Scientist: The target is a helix-turn-helix domain-containing protein from Pseudomonadales, and the design is an 88-residue minibinder.

Target sequence: MTTHLNEPPFDVSFDLDGKRVIYLDCRNALMCSKEVYAAMLGVSVDTVIAWMQSGTIPSVKMGRPRVVNLAQIRTDLAKGKTIFAQGDYTDE

Starting binder: MSEKDIWMLLFANLQDRLDDYKKAKTPEELAKILNEILNTLEKYAKQDGLDDALKIIQELKRQVEKNKDNFDKLKEVWSDMVDTVANN

Co-folded model of the target and the binder:
Amino acid sequence: MTTHLNEPPFDVSFDLDGKRVIYLDCRNALMCSKEVYAAMLGVSVDTVIAWMQSGTIPSVKMGRPRVVNLAQIRTDLAKGKTIFAQGDYTDE
Amino acid sequence: MSEKDIWMLLFANLQDRLDDYKKAKTPEELAKILNEILNTLEKYAKQDGLDDALKIIQELKRQVEKNKDNFDKLKEVWSDMVDTVANN
């Protein structure tokens, strides 16, 4: 599971219009998209979707998308959580 | 939530609607996509009192309404939203 959130990449890049690369600094963000989270950890978006669906990571619906709750992950890591398991986060 | 978090939310919503944006063929379809994104951002900016972000969001909403029958201009509003993410 993920242990890399405390050391995310400085920049994560994406393409929203086919014309340019967008760089995001996620180091102090409260949340991020599943695509950004996947890129940060070097896993597939489908893996992140599965984690969100199974409650392995905390997420919240903000509009139509469901976003990863980075603030909660960081808090739990700071409290000593080392294993993220299915069902750890349910009522998101 | 901070101003930066609103722009991260804008990014998430743009990614979520990207396929819909690419498939949109009419001004009505595109305006609906843009308004749904901007209404979400407005809700959260208002909740947390993010006045500077709220001004930007409200100007973008005004541009969608102004150009609601102009497909090409609505595509420019999408690009302005991408610019907002890129510059913040």

Where do they meet?

Colleague: At a mixed hydrophobic and charged site of strands, loops and a helix, which faces binder helices 1, 2 and 4. All structures and binding effects here are model predictions, not experimental findings. Each step changes the reference, the best binder so far, and is compared with it.

Scientist: What do F11M and A12P do?

Colleague: The predicted effect is strongly negative. In helix 1, methionine keeps target F14, L16 and L24 but loses I22 and V36. Proline adds target P65 and V67 to alanine's S33 contact, yet probably distorts the helix: binder D5 and D16 both lose hydrogen bonds.

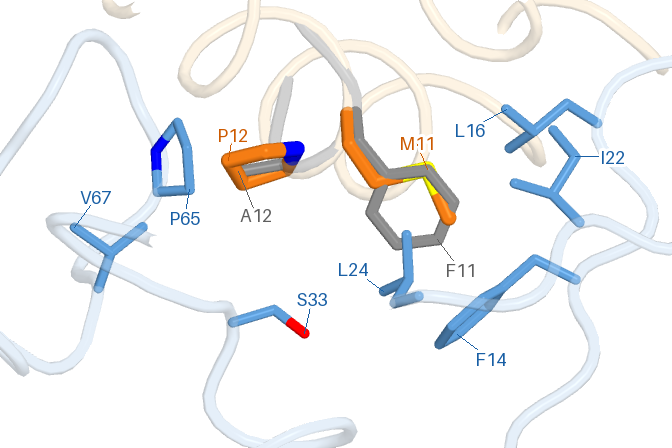
F11M and A12P near target F14, L24 and S33, with old side chains gray, new ones orange and target residues blue. Only one of the repeated predictions is pictured each time, with dashes for its possible hydrogen bonds; the text counts only contacts that most of the models share.

Scientist: And D16A with Y44R?

Colleague: The calculation strongly disfavors them, finding no reliable placement. Binder D16 had a salt bridge and a backbone hydrogen bond with target R64, while helix 2's Y44 rested against target M62. Removing the acid or putting charge beside methionine could be responsible.

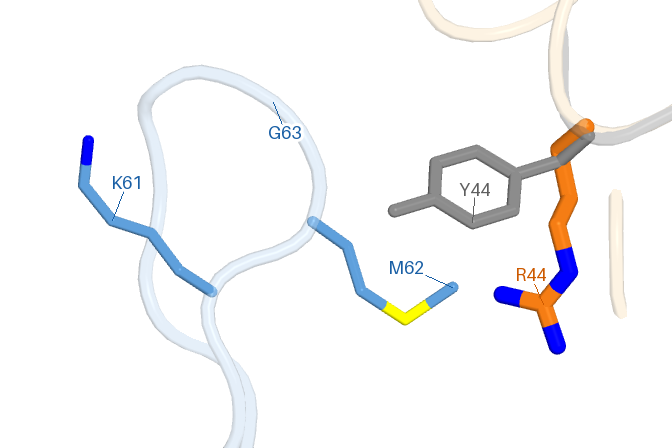
Y44R overlaid on the reference pose, near target K61, M62 and G63.

Scientist: What about N13H and L41V?

Colleague: They are predicted to be beneficial and enter the reference. Histidine keeps asparagine's contact with target P65 and adds a hydrogen bond to the target's M62 backbone, a plausible anchor. Binder S79 gains a bond to target D17, while binder T40 leaves target G63. Position 41 makes no lasting target contact but could act indirectly.

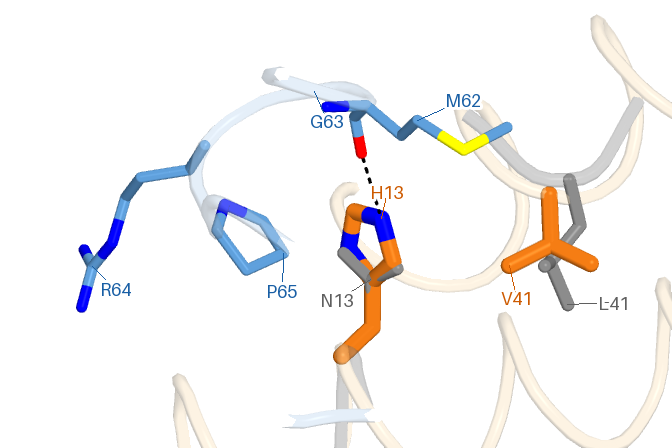
N13H and L41V, with target M62 and P65.

Scientist: How do L9A and V82E fare?

Colleague: The design is much less likely to bind, by the model, and its position is uncertain. Binder L9 touched target M62, and helix 4's V82 touched target L16 and I22. Shortening one and charging the other probably spoils hydrophobic packing.

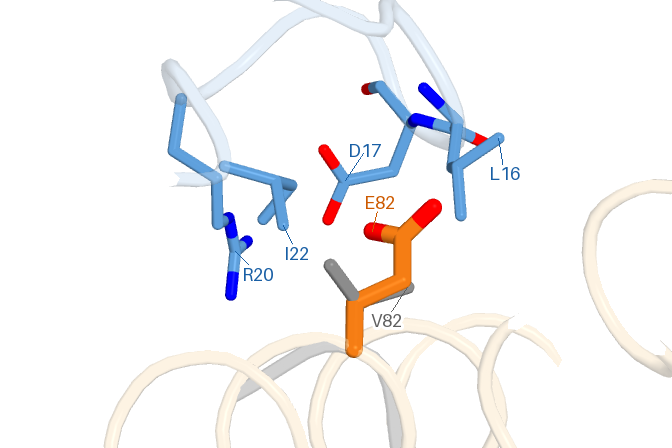
V82E overlaid on the reference pose, near target L16, D17 and I22.

Scientist: D5L and D16M?

Colleague: They are predicted to be very harmful, leaving no dependable complex. Binder D5 hydrogen-bonded to the backbone of target L30, and binder D16 paired with target R64. Hydrophobic side chains can supply neither polar interaction, which may explain it.

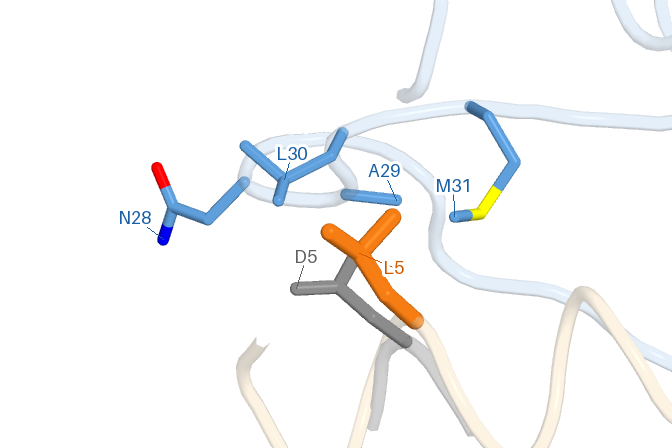
D5L overlaid on the reference pose, near target L30 and M31.

Scientist: What follows from L18F and Y44M?

Colleague: The predicted effect is negative. Phenylalanine keeps target L16 and adds D15, and methionine still meets target M62. However, binder L14 leaves target L16 and binder D16 loses its backbone bond with target R64, suggesting a poorer fit along helix 1.

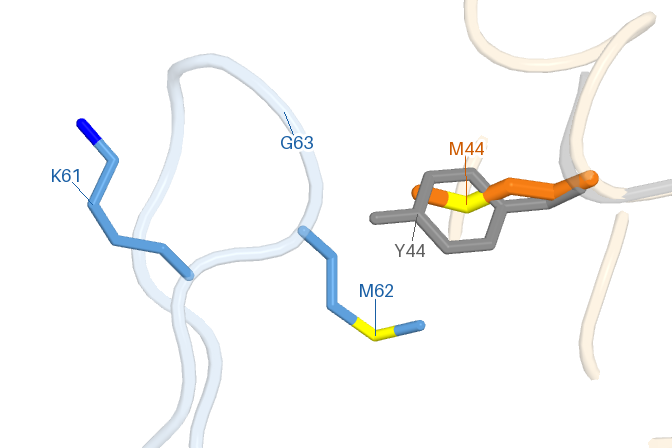
Y44M beside target K61, M62 and G63.

Scientist: And L18F with V82T?

Colleague: This step is strongly disfavored by the calculation, with no trustworthy arrangement. Both original residues touched target L16, and valine also met I22. Threonine has valine's shape, but its hydroxyl may suit that greasy patch poorly. Phenylalanine could contribute too.

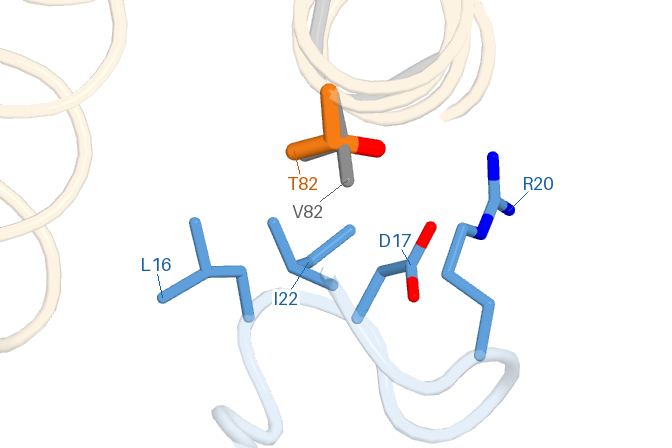
V82T overlaid on the reference pose, near target L16 and I22.

Scientist: What about F11Y and H13Q?

Colleague: They are predicted to be deleterious. Glutamine preserves histidine's contacts with target M62 and P65. Tyrosine keeps target F14, L24 and V36 but loses L16 and I22. Its hydroxyl may be unwelcome among these nonpolar residues, though neither change is isolated.

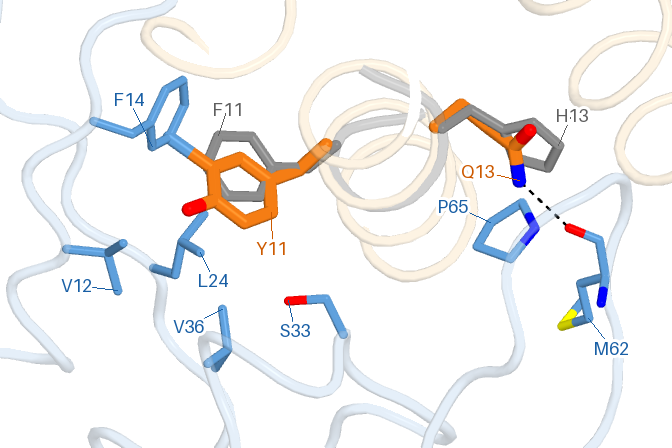
F11Y and H13Q with target F14, L24, V36, M62 and P65.

Scientist: D16P and S79A?

Colleague: The predicted effect is strongly negative, and the binder cannot be placed reliably. The changes remove the acid that paired with target R64 and the hydroxyl at target D17. Proline may also kink helix 1.

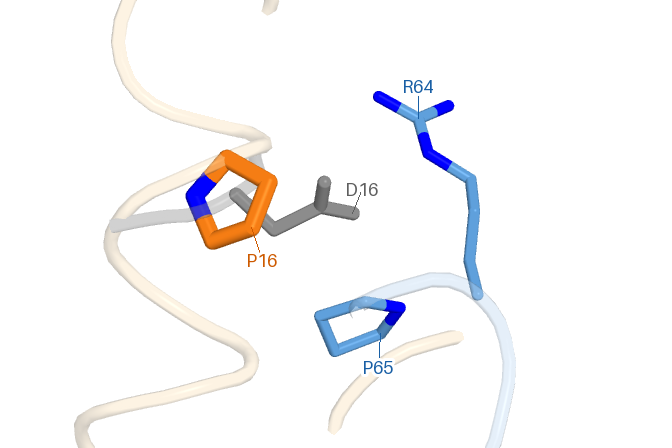
D16P overlaid on the reference pose, near target R64 and P65.

Scientist: How about M1L and S79E?

Colleague: They are predicted to be roughly neutral, so the reference stays. Leucine only grazes target M62, where methionine rested. Glutamate trades serine's hydrogen bond to target D17 for a salt bridge with target K19, but D17's nearby negative charge may cancel the gain.

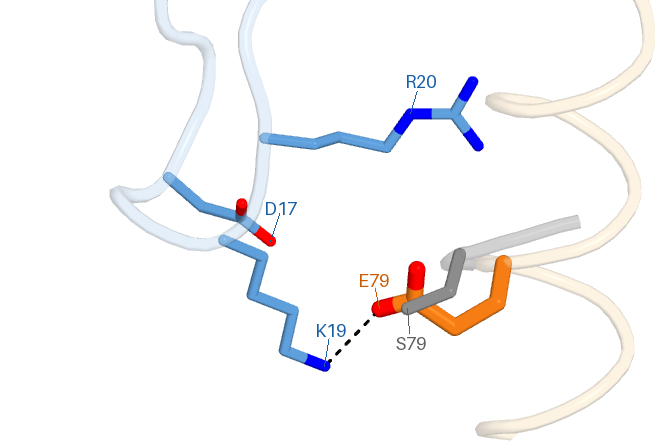
S79E beside target D17, K19 and R20.

Scientist: What do L18K and D80M do?

Colleague: The calculation favors them, and both join the reference. Lysine keeps leucine's contact with target L16 and adds F14, presumably through its long hydrocarbon stem. Binder W78 and V82 also reach target F14, while target L16 gains binder K22 and loses binder F11, L14 and a bond from W78. This repacking may help. Position 80 has no persistent target contact, so its role is unclear.

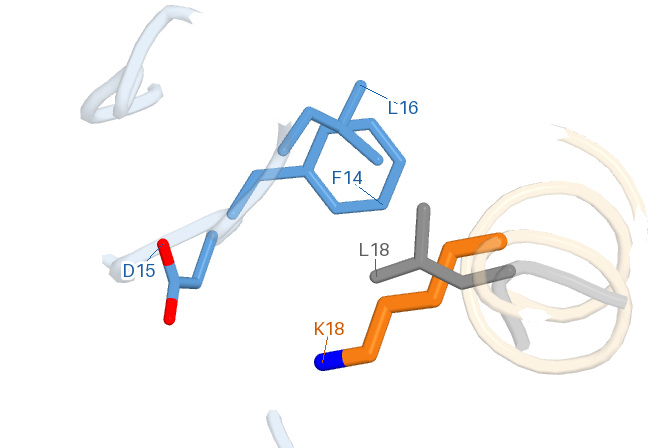
L18K beside target F14, D15 and L16.

Scientist: And Q15H with D20N?

Colleague: Binding is far less likely, by the model. Histidine swaps glutamine's hydrogen bond to target S33 for one to E35, and meets target L16 instead of F14. Asparagine reduces the salt bridge with target R64 to a hydrogen bond. Either exchange could be costly.

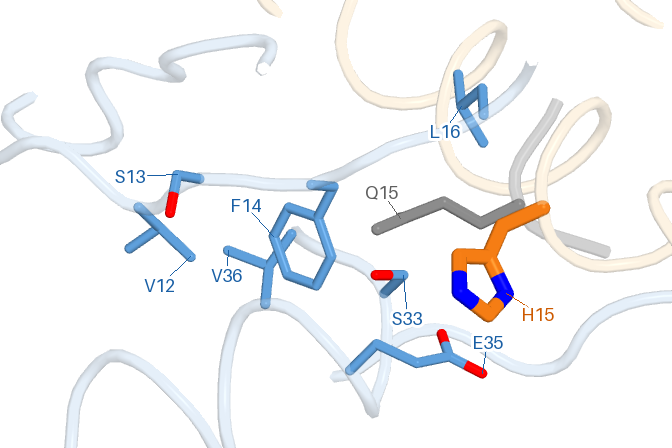
Q15H among target F14, L16, S33 and E35.

Scientist: K4D and F11Y?

Colleague: They are predicted to be highly deleterious, with no convincing placement. Binder K4 bonded to the backbone of target D25, an acid that aspartate could repel. Tyrosine again brings a hydroxyl where phenylalanine met hydrophobic target residues, including I22, L24 and V36.

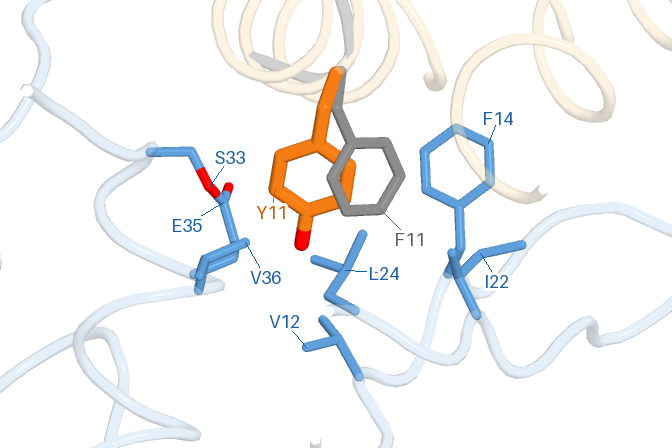
F11Y overlaid on the reference pose, near target F14, I22, L24 and V36.

Scientist: What comes of M8I and D16F?

Colleague: The calculation heavily disfavors the pair and leaves the complex uncertain. Binder M8 lay against target C26 and C32, where branched isoleucine may fit less easily. Phenylalanine cannot replace aspartate's salt bridge with target R64.

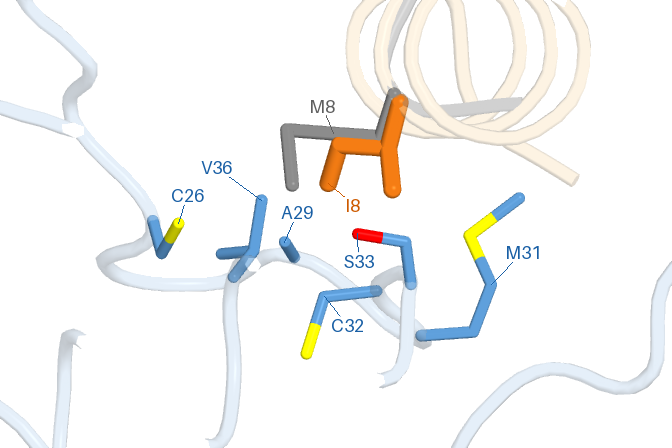
M8I overlaid on the reference pose, near target C26 and C32.

Scientist: How do L9Y and L14V fare?

Colleague: The predicted effect is very negative, and no reliable pose emerges. Binder L9 nestled against target M31 and M62, where tyrosine may be too bulky. Binder L14 only brushed target F14, so valine might instead affect the binder's own fold.

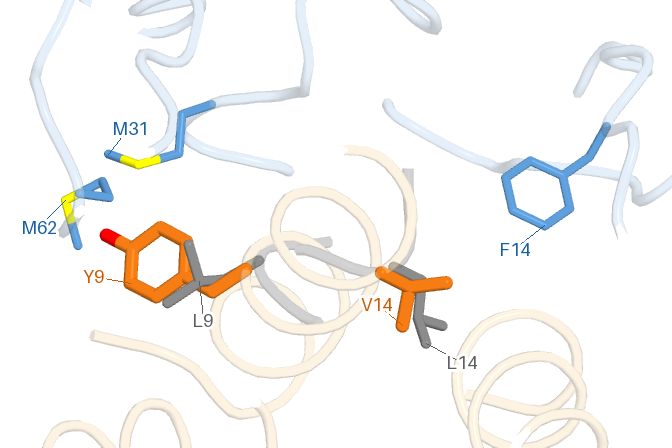
L9Y and L14V overlaid on the reference pose, near target F14, M31 and M62.

Scientist: What about F11L and R17Y?

Colleague: They are predicted to be helpful and are carried forward. Tyrosine lies against target R64 as arginine did, probably relieving repulsion between positive charges. Leucine keeps only target L24, losing V12, F14, I22 and V36, so its contacts do not explain the gain. Binder K22 also forms a salt bridge with target D15.

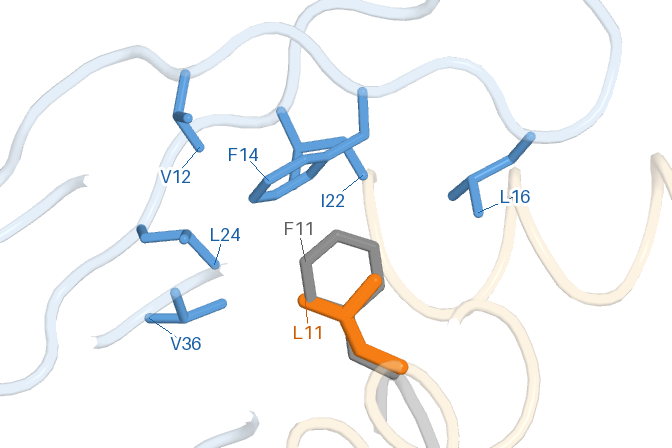
F11L among target F14, I22, L24 and V36.

Scientist: Which design is best overall?

Colleague: The one carrying F11L, N13H, R17Y, L18K, L41V and D80M, which the calculation greatly favors over the start, with a confidently predicted interface.

Final binder: MSEKDIWMLLLAHLQDYKDDYKKAKTPEELAKILNEILNTVEKYAKQDGLDDALKIIQELKRQVEKNKDNFDKLKEVWSMMVDTVANN

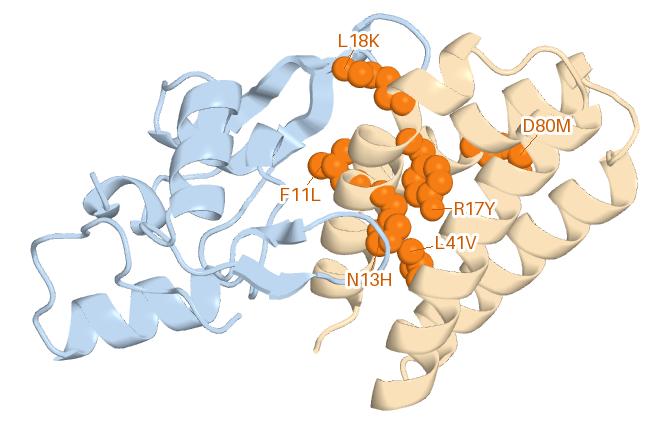
The final complex, with the target pale blue, the binder pale orange and side chains that differ from the start as orange spheres.

Scientist: What does this target want from a binder?

Colleague: Changes came in pairs, so individual preferences are inferred. Around target R64, the predictions favor acids at binder positions 16 and 20 and an uncharged aromatic at 17. They also favor hydrogen bonds along helix 1: binder K4, D5 and H13 to the backbones of target D25, L30 and M62, and binder Q15 to target S33.

For packing, they favor nonpolar binder residues at 8, 9, 11 and 82, facing target C32, M62, L24 and L16 respectively, along with lysine at 18 and tyrosine at 44. They argue against prolines in helix 1, polar groups at 11 or 82, an acid at 4 and any loss of the acid at 16.